Q: A loop cysteine, the second of two in a row, marks this site on RuvC, the bacterial crossover junction endodeoxyribonuclease. The binder is a nanobody.

The target sequence is: MAGKVKKILGIDPGFHRMGYGVIESIGSKIKMIDYGSTETSKTKSIGERILEISCVLREIIKKHQPDSLILEELFFFKNLKTAINVAQARGAIILVAEECCLPVVELTPLQVKQSVTGFGRAEKGQIQKMVKTLLNLKEIPKPDDAADALAIAIAGSSWVKYE

The starting nanobody is: QVQLVESGGALVQPGGSLRLSCAASGFTSSSDTMRWYRQAPGKEREWVAGIRWSGRFISYEDSVKGRFTISRDDARNTVYLQMNSLKPEDTAVYYCAKYFILSSRFRYWYWGQGTQVTVSS

Predicted starting complex, target first:
Amino acid sequence: MAGKVKKILGIDPGFHRMGYGVIESIGSKIKMIDYGSTETSKTKSIGERILEISCVLREIIKKHQPDSLILEELFFFKNLKTAINVAQARGAIILVAEECCLPVVELTPLQVKQSVTGFGRAEKGQIQKMVKTLLNLKEIPKPDDAADALAIAIAGSSWVKYE
Amino acid sequence: QVQLVESGGALVQPGGSLRLSCAASGFTSSSDTMRWYRQAPGKEREWVAGIRWSGRFISYEDSVKGRFTISRDDARNTVYLQMNSLKPEDTAVYYCAKYFILSSRFRYWYWGQGTQVTVSS
């Protein structure tokens, strides 16, 4: 039993808002366990915001005891300030995972899109609709960051195998 | 031929101690992560403890902190779980698991078959 069930935590990293999604996977079947997001105040210091992200992530890991944490690789083709802030949040997330002995798997945006929709140029709305379908949900998860984190978790489940 | 073999599970009275062993073969000594999990009848699997080969980080689930100790013998490629002050709640099948990266695309959790620990009067 234990060797067949994958518990996967997907993280949509962000400095302002971090999304998370937790799924279980057995063979080809997947089930949504939890999702949500956390926001940090723009008026707080970088250190305070990193601490808050770290504390929330530790609580999520403790509650769900995932086997792997999945992150989307960072893109640097957009706003440079946003990219730097996301990189700082990613560093905190990776550090917390390492402290918890929780392996981190990084996927490119293309890999996530391909895994969830079957094609790499899928738009955000198509990805979110596919998340609803694949997890057999009544509605598309909100907020968008949580839906994206679930997509990341779904994609990650095909990259980590249980033997 | 990767393999993990747990041993040391037994029937023990409350307050007793056991040491579980997890012998790894077919792996390189450079593996980063090994974990102990447990699963009680009718309950979901839970993580118990983890250790990285570097020796720099060890982590425990809250209910076992101070009672269980994870350690590693690199020469024997074996990880141990010393369990002290055992409680009936610790009754479960205990599994060791090892994370292995074969390539940039393939990541595996290898699991042992498990060893039964029973804490009962």

How do they meet?

A: The nanobody's Thr33 and Arg52 rest against that cysteine, target Cys101. Its framework meets target Gln65 and Asp67, while CDR3 runs along the target's last strand, Lys161 to Glu163. Numbering is sequential along each chain, with no antibody scheme. All structures and outcomes here are computed predictions, untested by experiment. Each mutant is compared with the baseline, the best design so far.

Q: For predicted binding, is Gly55→Ser in the nanobody's CDR2 an upgrade or a downgrade?

A: An upgrade. Glycine has no steady contact with the target, whereas serine rests against target Glu98 and hydrogen-bonds to it. A small hydroxyl suits a carboxylate partner, which probably explains the gain. Ser55 joins the baseline.

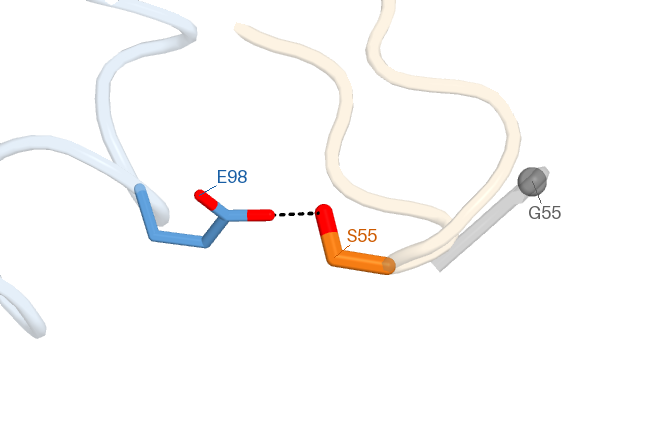
Gly55→Ser beside target Glu98, with the old residue gray, the new one orange and the target blue. In every panel, a dashed line is a polar contact in that particular model; the text goes by what most predictions agree on, which may be fewer bonds.

Q: True or false: the mutant with Phe106→Leu and Trp109→Arg, both in CDR3, is predicted to bind less tightly than the baseline.

A: True, far less tightly, and both mutations are dropped. In the baseline, Phe106 leans on target Lys161. Trp109 lies against target Asp67, Pro103 and Tyr162 and pairs its backbone with the last strand. The mutant cannot be placed reliably. Replacing that broad ring with a flexible, charged chain is the likelier cause, though neither mutation is isolated.

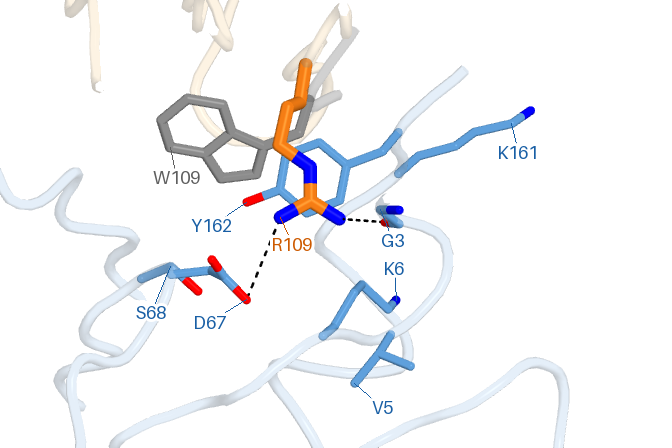
Trp109→Arg among target residues including Asp67, Ser68, Lys161 and Tyr162.

Q: Claim: the Phe106→Asn mutant and the baseline are predicted to bind about equally. True or false?

A: False; the mutant is predicted to bind better. Phenylalanine lies against target Lys161, while asparagine only grazes it, and binder Ser55 loses its packing on target Glu98. These contacts do not explain the gain, though an amide may suit a lysine's polar surroundings better than a ring does. Asn106 is carried forward.

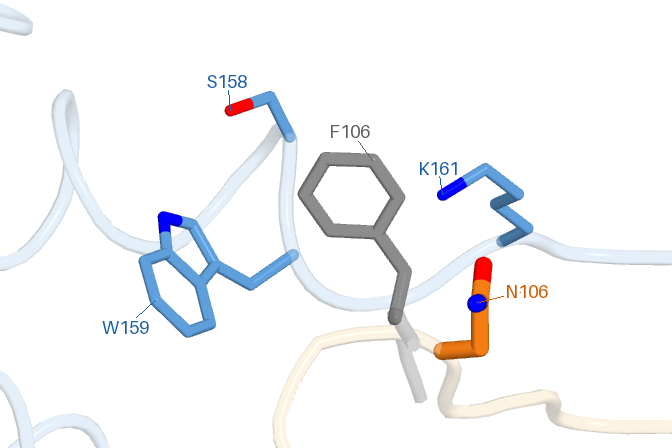
Phe106→Asn near target Ser158, Trp159 and Lys161.

Q: With Gly50→Ile in CDR2, is the nanobody expected to hold on as well as before?

A: No, far less well. Gly50 just brushes target Cys101, and with isoleucine no dependable bound arrangement emerges. There is probably no room for a branched side chain where the two surfaces come so close. Glycine stays.

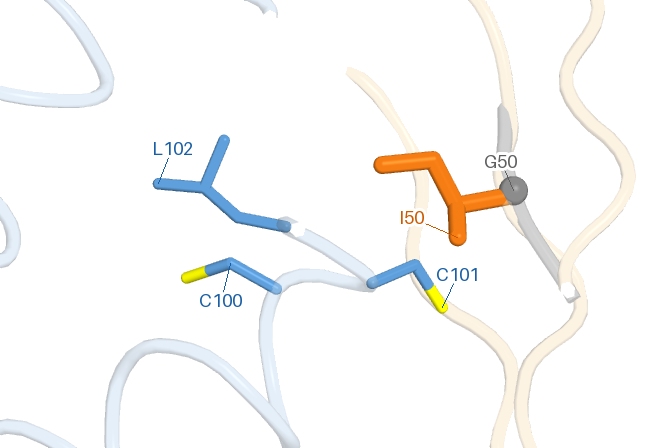
Gly50→Ile with target Cys100, Cys101 and Leu102.

Q: Is Ile51→Leu in CDR2, together with Ser104→Ala in CDR3, a predicted upgrade or downgrade?

A: Neither; a sideways move. Before and after, position 51 hardly reaches target Cys101, and position 104 hardly reaches target Trp159, so modest changes there probably matter little. Elsewhere, binder Ser59 gains a hydrogen bond to the backbone of target Glu99 and binder Trp111 meets target Ala2, without evident benefit. Neither mutation is kept.

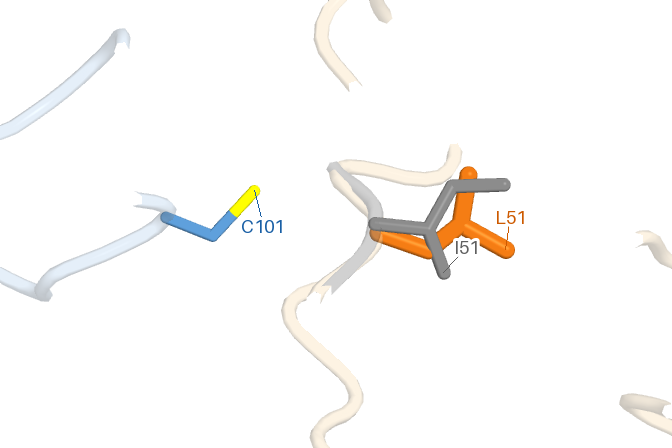
Ile51→Leu near target Cys101.

Q: True or false: Ser59→Tyr in CDR2 plus Arg105→Phe in CDR3 weakens predicted binding.

A: False; the modelled binding is tighter. Position 59 still contacts target Cys100 and position 105 still contacts target Trp159, but each now offers an aromatic face to a largely nonpolar partner. Binder Trp47 gains contacts with target Ile61 and Pro66 and a hydrogen bond to the backbone of target Gln65, while binder Arg35 loses its bond to the Pro66 backbone. Better packing plausibly explains the gain, but neither mutation can take the credit alone. Both enter the baseline.

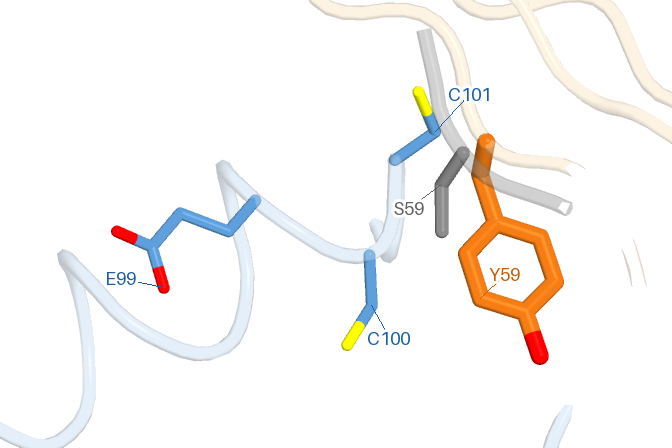
Ser59→Tyr beside target Glu99, Cys100 and Cys101.

Q: Claim: Phe105→Val leaves predicted binding about where it is. True or false?

A: True, about equal. Valine sits against target Trp159 as phenylalanine does, suggesting that this contact does not require a ring. The baseline keeps Phe105.

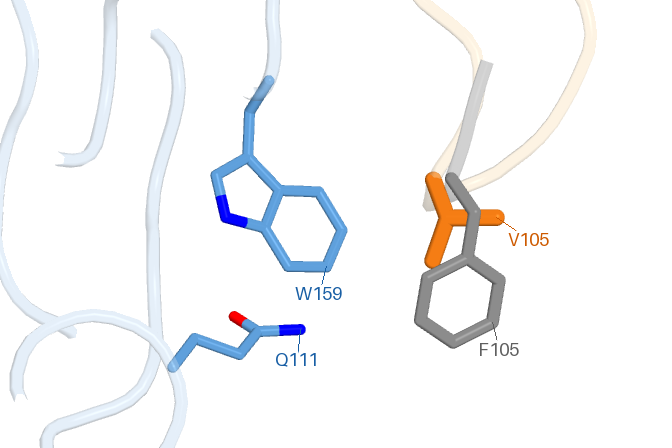
Phe105→Val with target Gln111 and Trp159.

Q: Does the mutant with Tyr59→Ser and, in CDR3, Tyr99→Ala still hold on as well in the prediction?

A: No, it holds on far less well and has no trustworthy placement. In the baseline, Tyr59 covers target Cys100 and Tyr99 meets target Pro103. Earlier designs dock with Ser59, so suspicion falls mainly on losing Tyr99, since aromatic rings pack well on proline. The two losses may also compound. Both tyrosines stay.

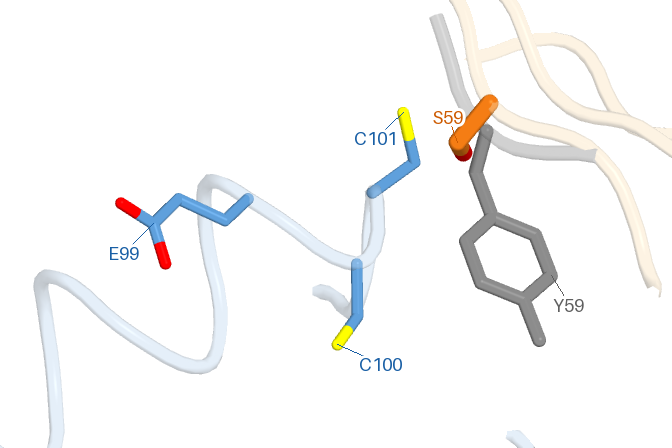
Tyr59→Ser beside target Glu99, Cys100 and Cys101.

Q: For predicted binding, is Arg52→Gly in CDR2 with Tyr108→Thr in CDR3 an upgrade or a downgrade?

A: A large downgrade. Arg52 forms a salt bridge with target Glu98 and lies along target Cys101, while Tyr108 rests on target Lys161 and Glu163. Shortening both probably weakens two separate patches at once. With no reliable complex, the blame cannot be divided, and the baseline stands.

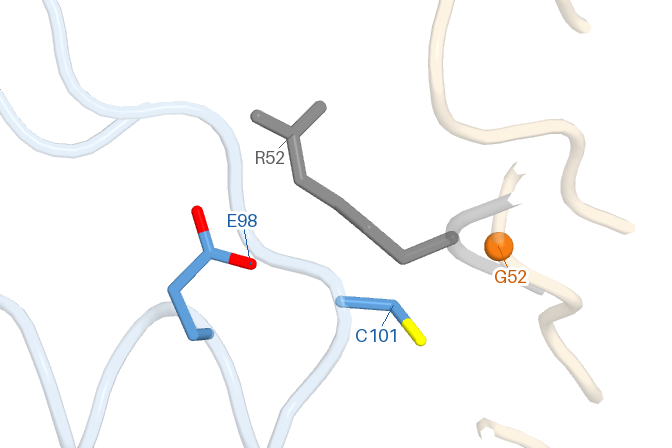
Arg52→Gly with target Glu98 and Cys101.

Q: True or false: the Phe105→Thr mutant is expected to bind less tightly than the baseline.

A: False; expected binding is roughly equal. Threonine only skims target Trp159 and Lys161, giving up phenylalanine's closer contact with the tryptophan at little cost. That packing appears dispensable, though Phe105 remains in the baseline.

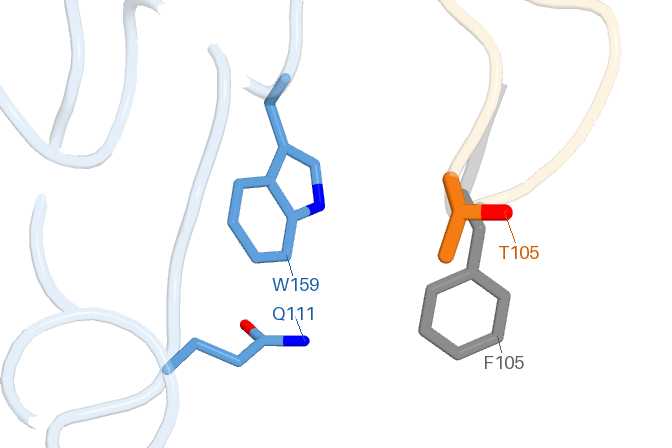
Phe105→Thr with target Gln111 and Trp159.

Q: Claim: the mutant with Arg52→Tyr and, in CDR3, Arg107→Glu matches the baseline in predicted binding. True or false?

A: False; it is predicted to bind far worse, with no convincing fit. Tyrosine cannot replace Arg52's salt bridge to target Glu98. Arg107 lies on target Val105 and Val160 and pairs its backbone with target Lys161, and a shorter, acidic side chain may suit those valines poorly. Either mutation could be responsible, and neither is kept.

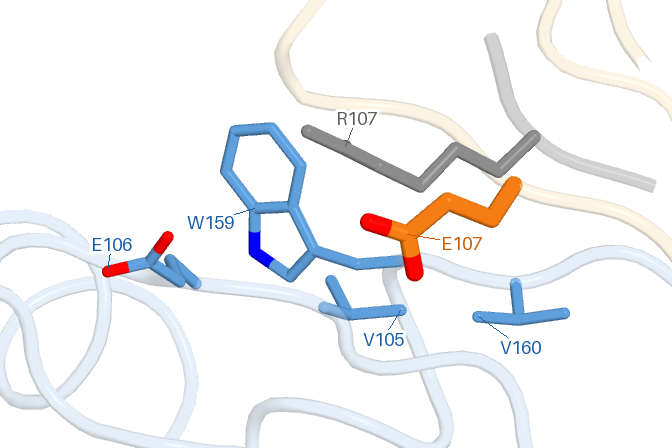
Arg107→Glu among target Val105, Glu106, Trp159 and Val160.

Q: With Arg52→Phe alone, is the nanobody modelled to hold on as well as before?

A: No, far less well, and its position on the target becomes uncertain. Phenylalanine could in principle cover target Cys101, but it has no charge to offer target Glu98. This single mutation shows that Arg52 matters, probably for its charge and its slender, flexible reach. Arginine stays.

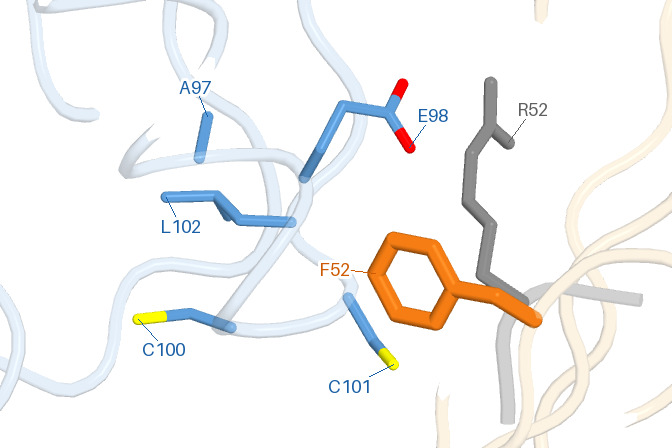
Arg52→Phe among target residues including Glu98, Cys100 and Cys101.

Q: Is Tyr99→Ile with Phe105→Tyr an upgrade or a downgrade in computed binding?

A: A large downgrade, so both are set aside. The baseline's rings meet target Pro103 and Trp159, respectively, but the mutant yields no dependable complex. Because position 105 accepts valine and threonine, losing Tyr99 is the likelier cause, and branched isoleucine may be a poor substitute for a flat ring. A penalty from the new hydroxyl at 105 cannot be excluded.

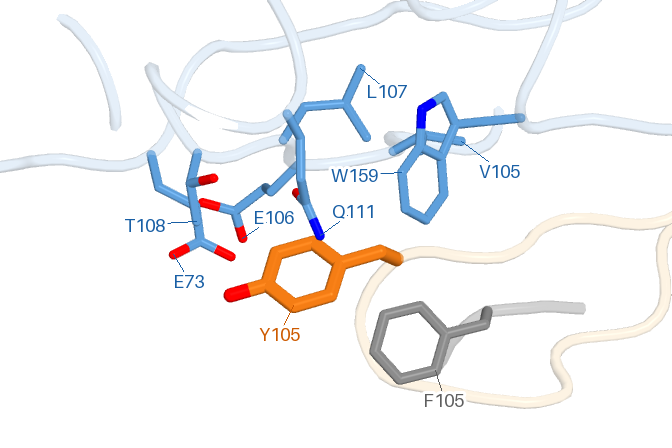
Phe105→Tyr among target residues including Thr108, Gln111 and Trp159.

Q: True or false: Phe57→Tyr in CDR2 loosens predicted binding.

A: False; it is roughly unchanged. The ring's contact shifts from target Glu98 to neighbouring Glu99, and the added hydroxyl makes no hydrogen bond to the target. It seems to trade one contact for a similar one. Phe57 is retained.

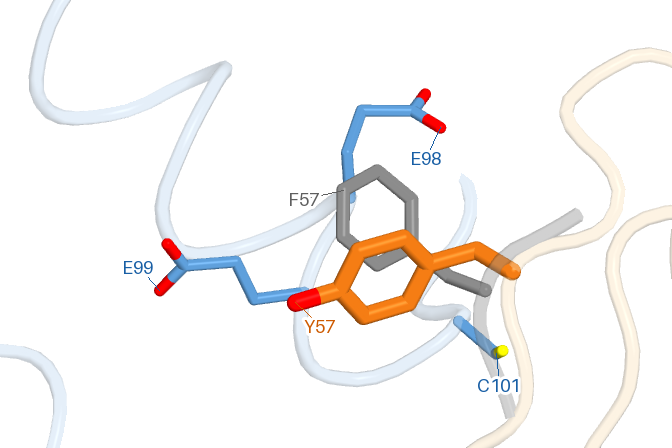
Phe57→Tyr near target Glu98, Glu99 and Cys101.

Q: Claim: the mutant with Arg52→Tyr and Asn106→Phe is expected to bind about as well as the baseline. True or false?

A: False; expected binding is far worse, with no reliable docking. The mutations remove Arg52's salt bridge to target Glu98 and a hydrogen bond that Asn106 makes to target Lys161 in the current baseline. Earlier designs dock with Phe106, whereas every mutant lacking Arg52 fares badly, so position 52 is the stronger suspect. The baseline is unchanged.

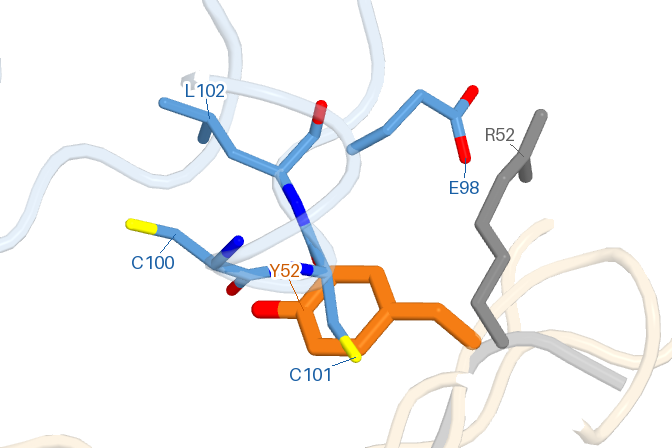
Arg52→Tyr with target Glu98, Cys100, Cys101 and Leu102.

Q: With Arg107→Tyr and Trp109→Val, does the nanobody keep its predicted grip?

A: No, it is predicted to hold on far less well. Tyr107 keeps arginine's contacts and adds target Ser68 and Pro103. Val109 keeps the backbone pairing and touches target Tyr162, but loses tryptophan's contacts with target Asp67, Ser68 and Pro103. Binder Trp47 and Trp111 each lose a hydrogen bond too. Strand pairing apparently cannot make up for the missing indole, although the mutations are not separated. Neither is adopted.

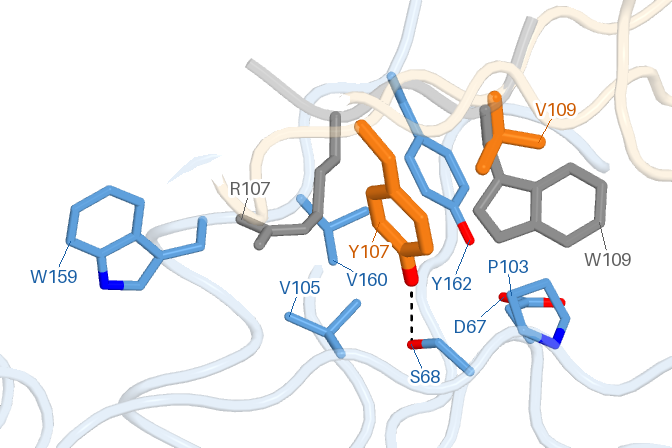
Arg107→Tyr and Trp109→Val among target residues including Asp67, Ser68, Pro103, Val105 and Tyr162.

Q: Which design ranks best overall?

A: The one carrying Gly55→Ser, Ser59→Tyr, Arg105→Phe and Phe106→Asn. Its predicted binding is far better than the start's, and its interface is modelled with confidence.

Its sequence is: QVQLVESGGALVQPGGSLRLSCAASGFTSSSDTMRWYRQAPGKEREWVAGIRWSSRFIYYEDSVKGRFTISRDDARNTVYLQMNSLKPEDTAVYYCAKYFILSSFNRYWYWGQGTQVTVSS

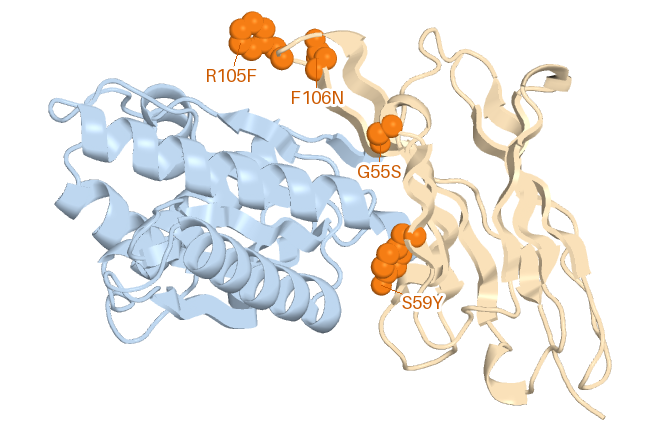
The whole final complex, with the target pale blue, the binder pale orange and the side chains that differ from the start as orange spheres.

Q: What does this target want from a binder?

A: Around the target's cysteine pair, the predictions favor arginine at binder position 52 to reach target Glu98, glycine at 50 and a small hydrogen-bond donor at 55. They probably also favor tyrosines at 59 and 99, against target Cys100 and Pro103.

Along the target's last strand, they favor CDR3 backbone pairing, apparently anchored by Trp109, with polar asparagine preferred to phenylalanine at 106. Binder Arg107 and Tyr108 are prudent to keep, though neither is changed alone. The framework adds packing from Trp47 and salt bridges to target Lys7, Lys62 and Asp67, none of them probed by mutation.

Binder position 105 tolerates variety, and 57 takes phenylalanine or tyrosine. The changes to avoid are bulk at 50, a ring in place of Arg52 and, on the evidence of paired mutations, nonaromatic replacements for Tyr99 or Trp109.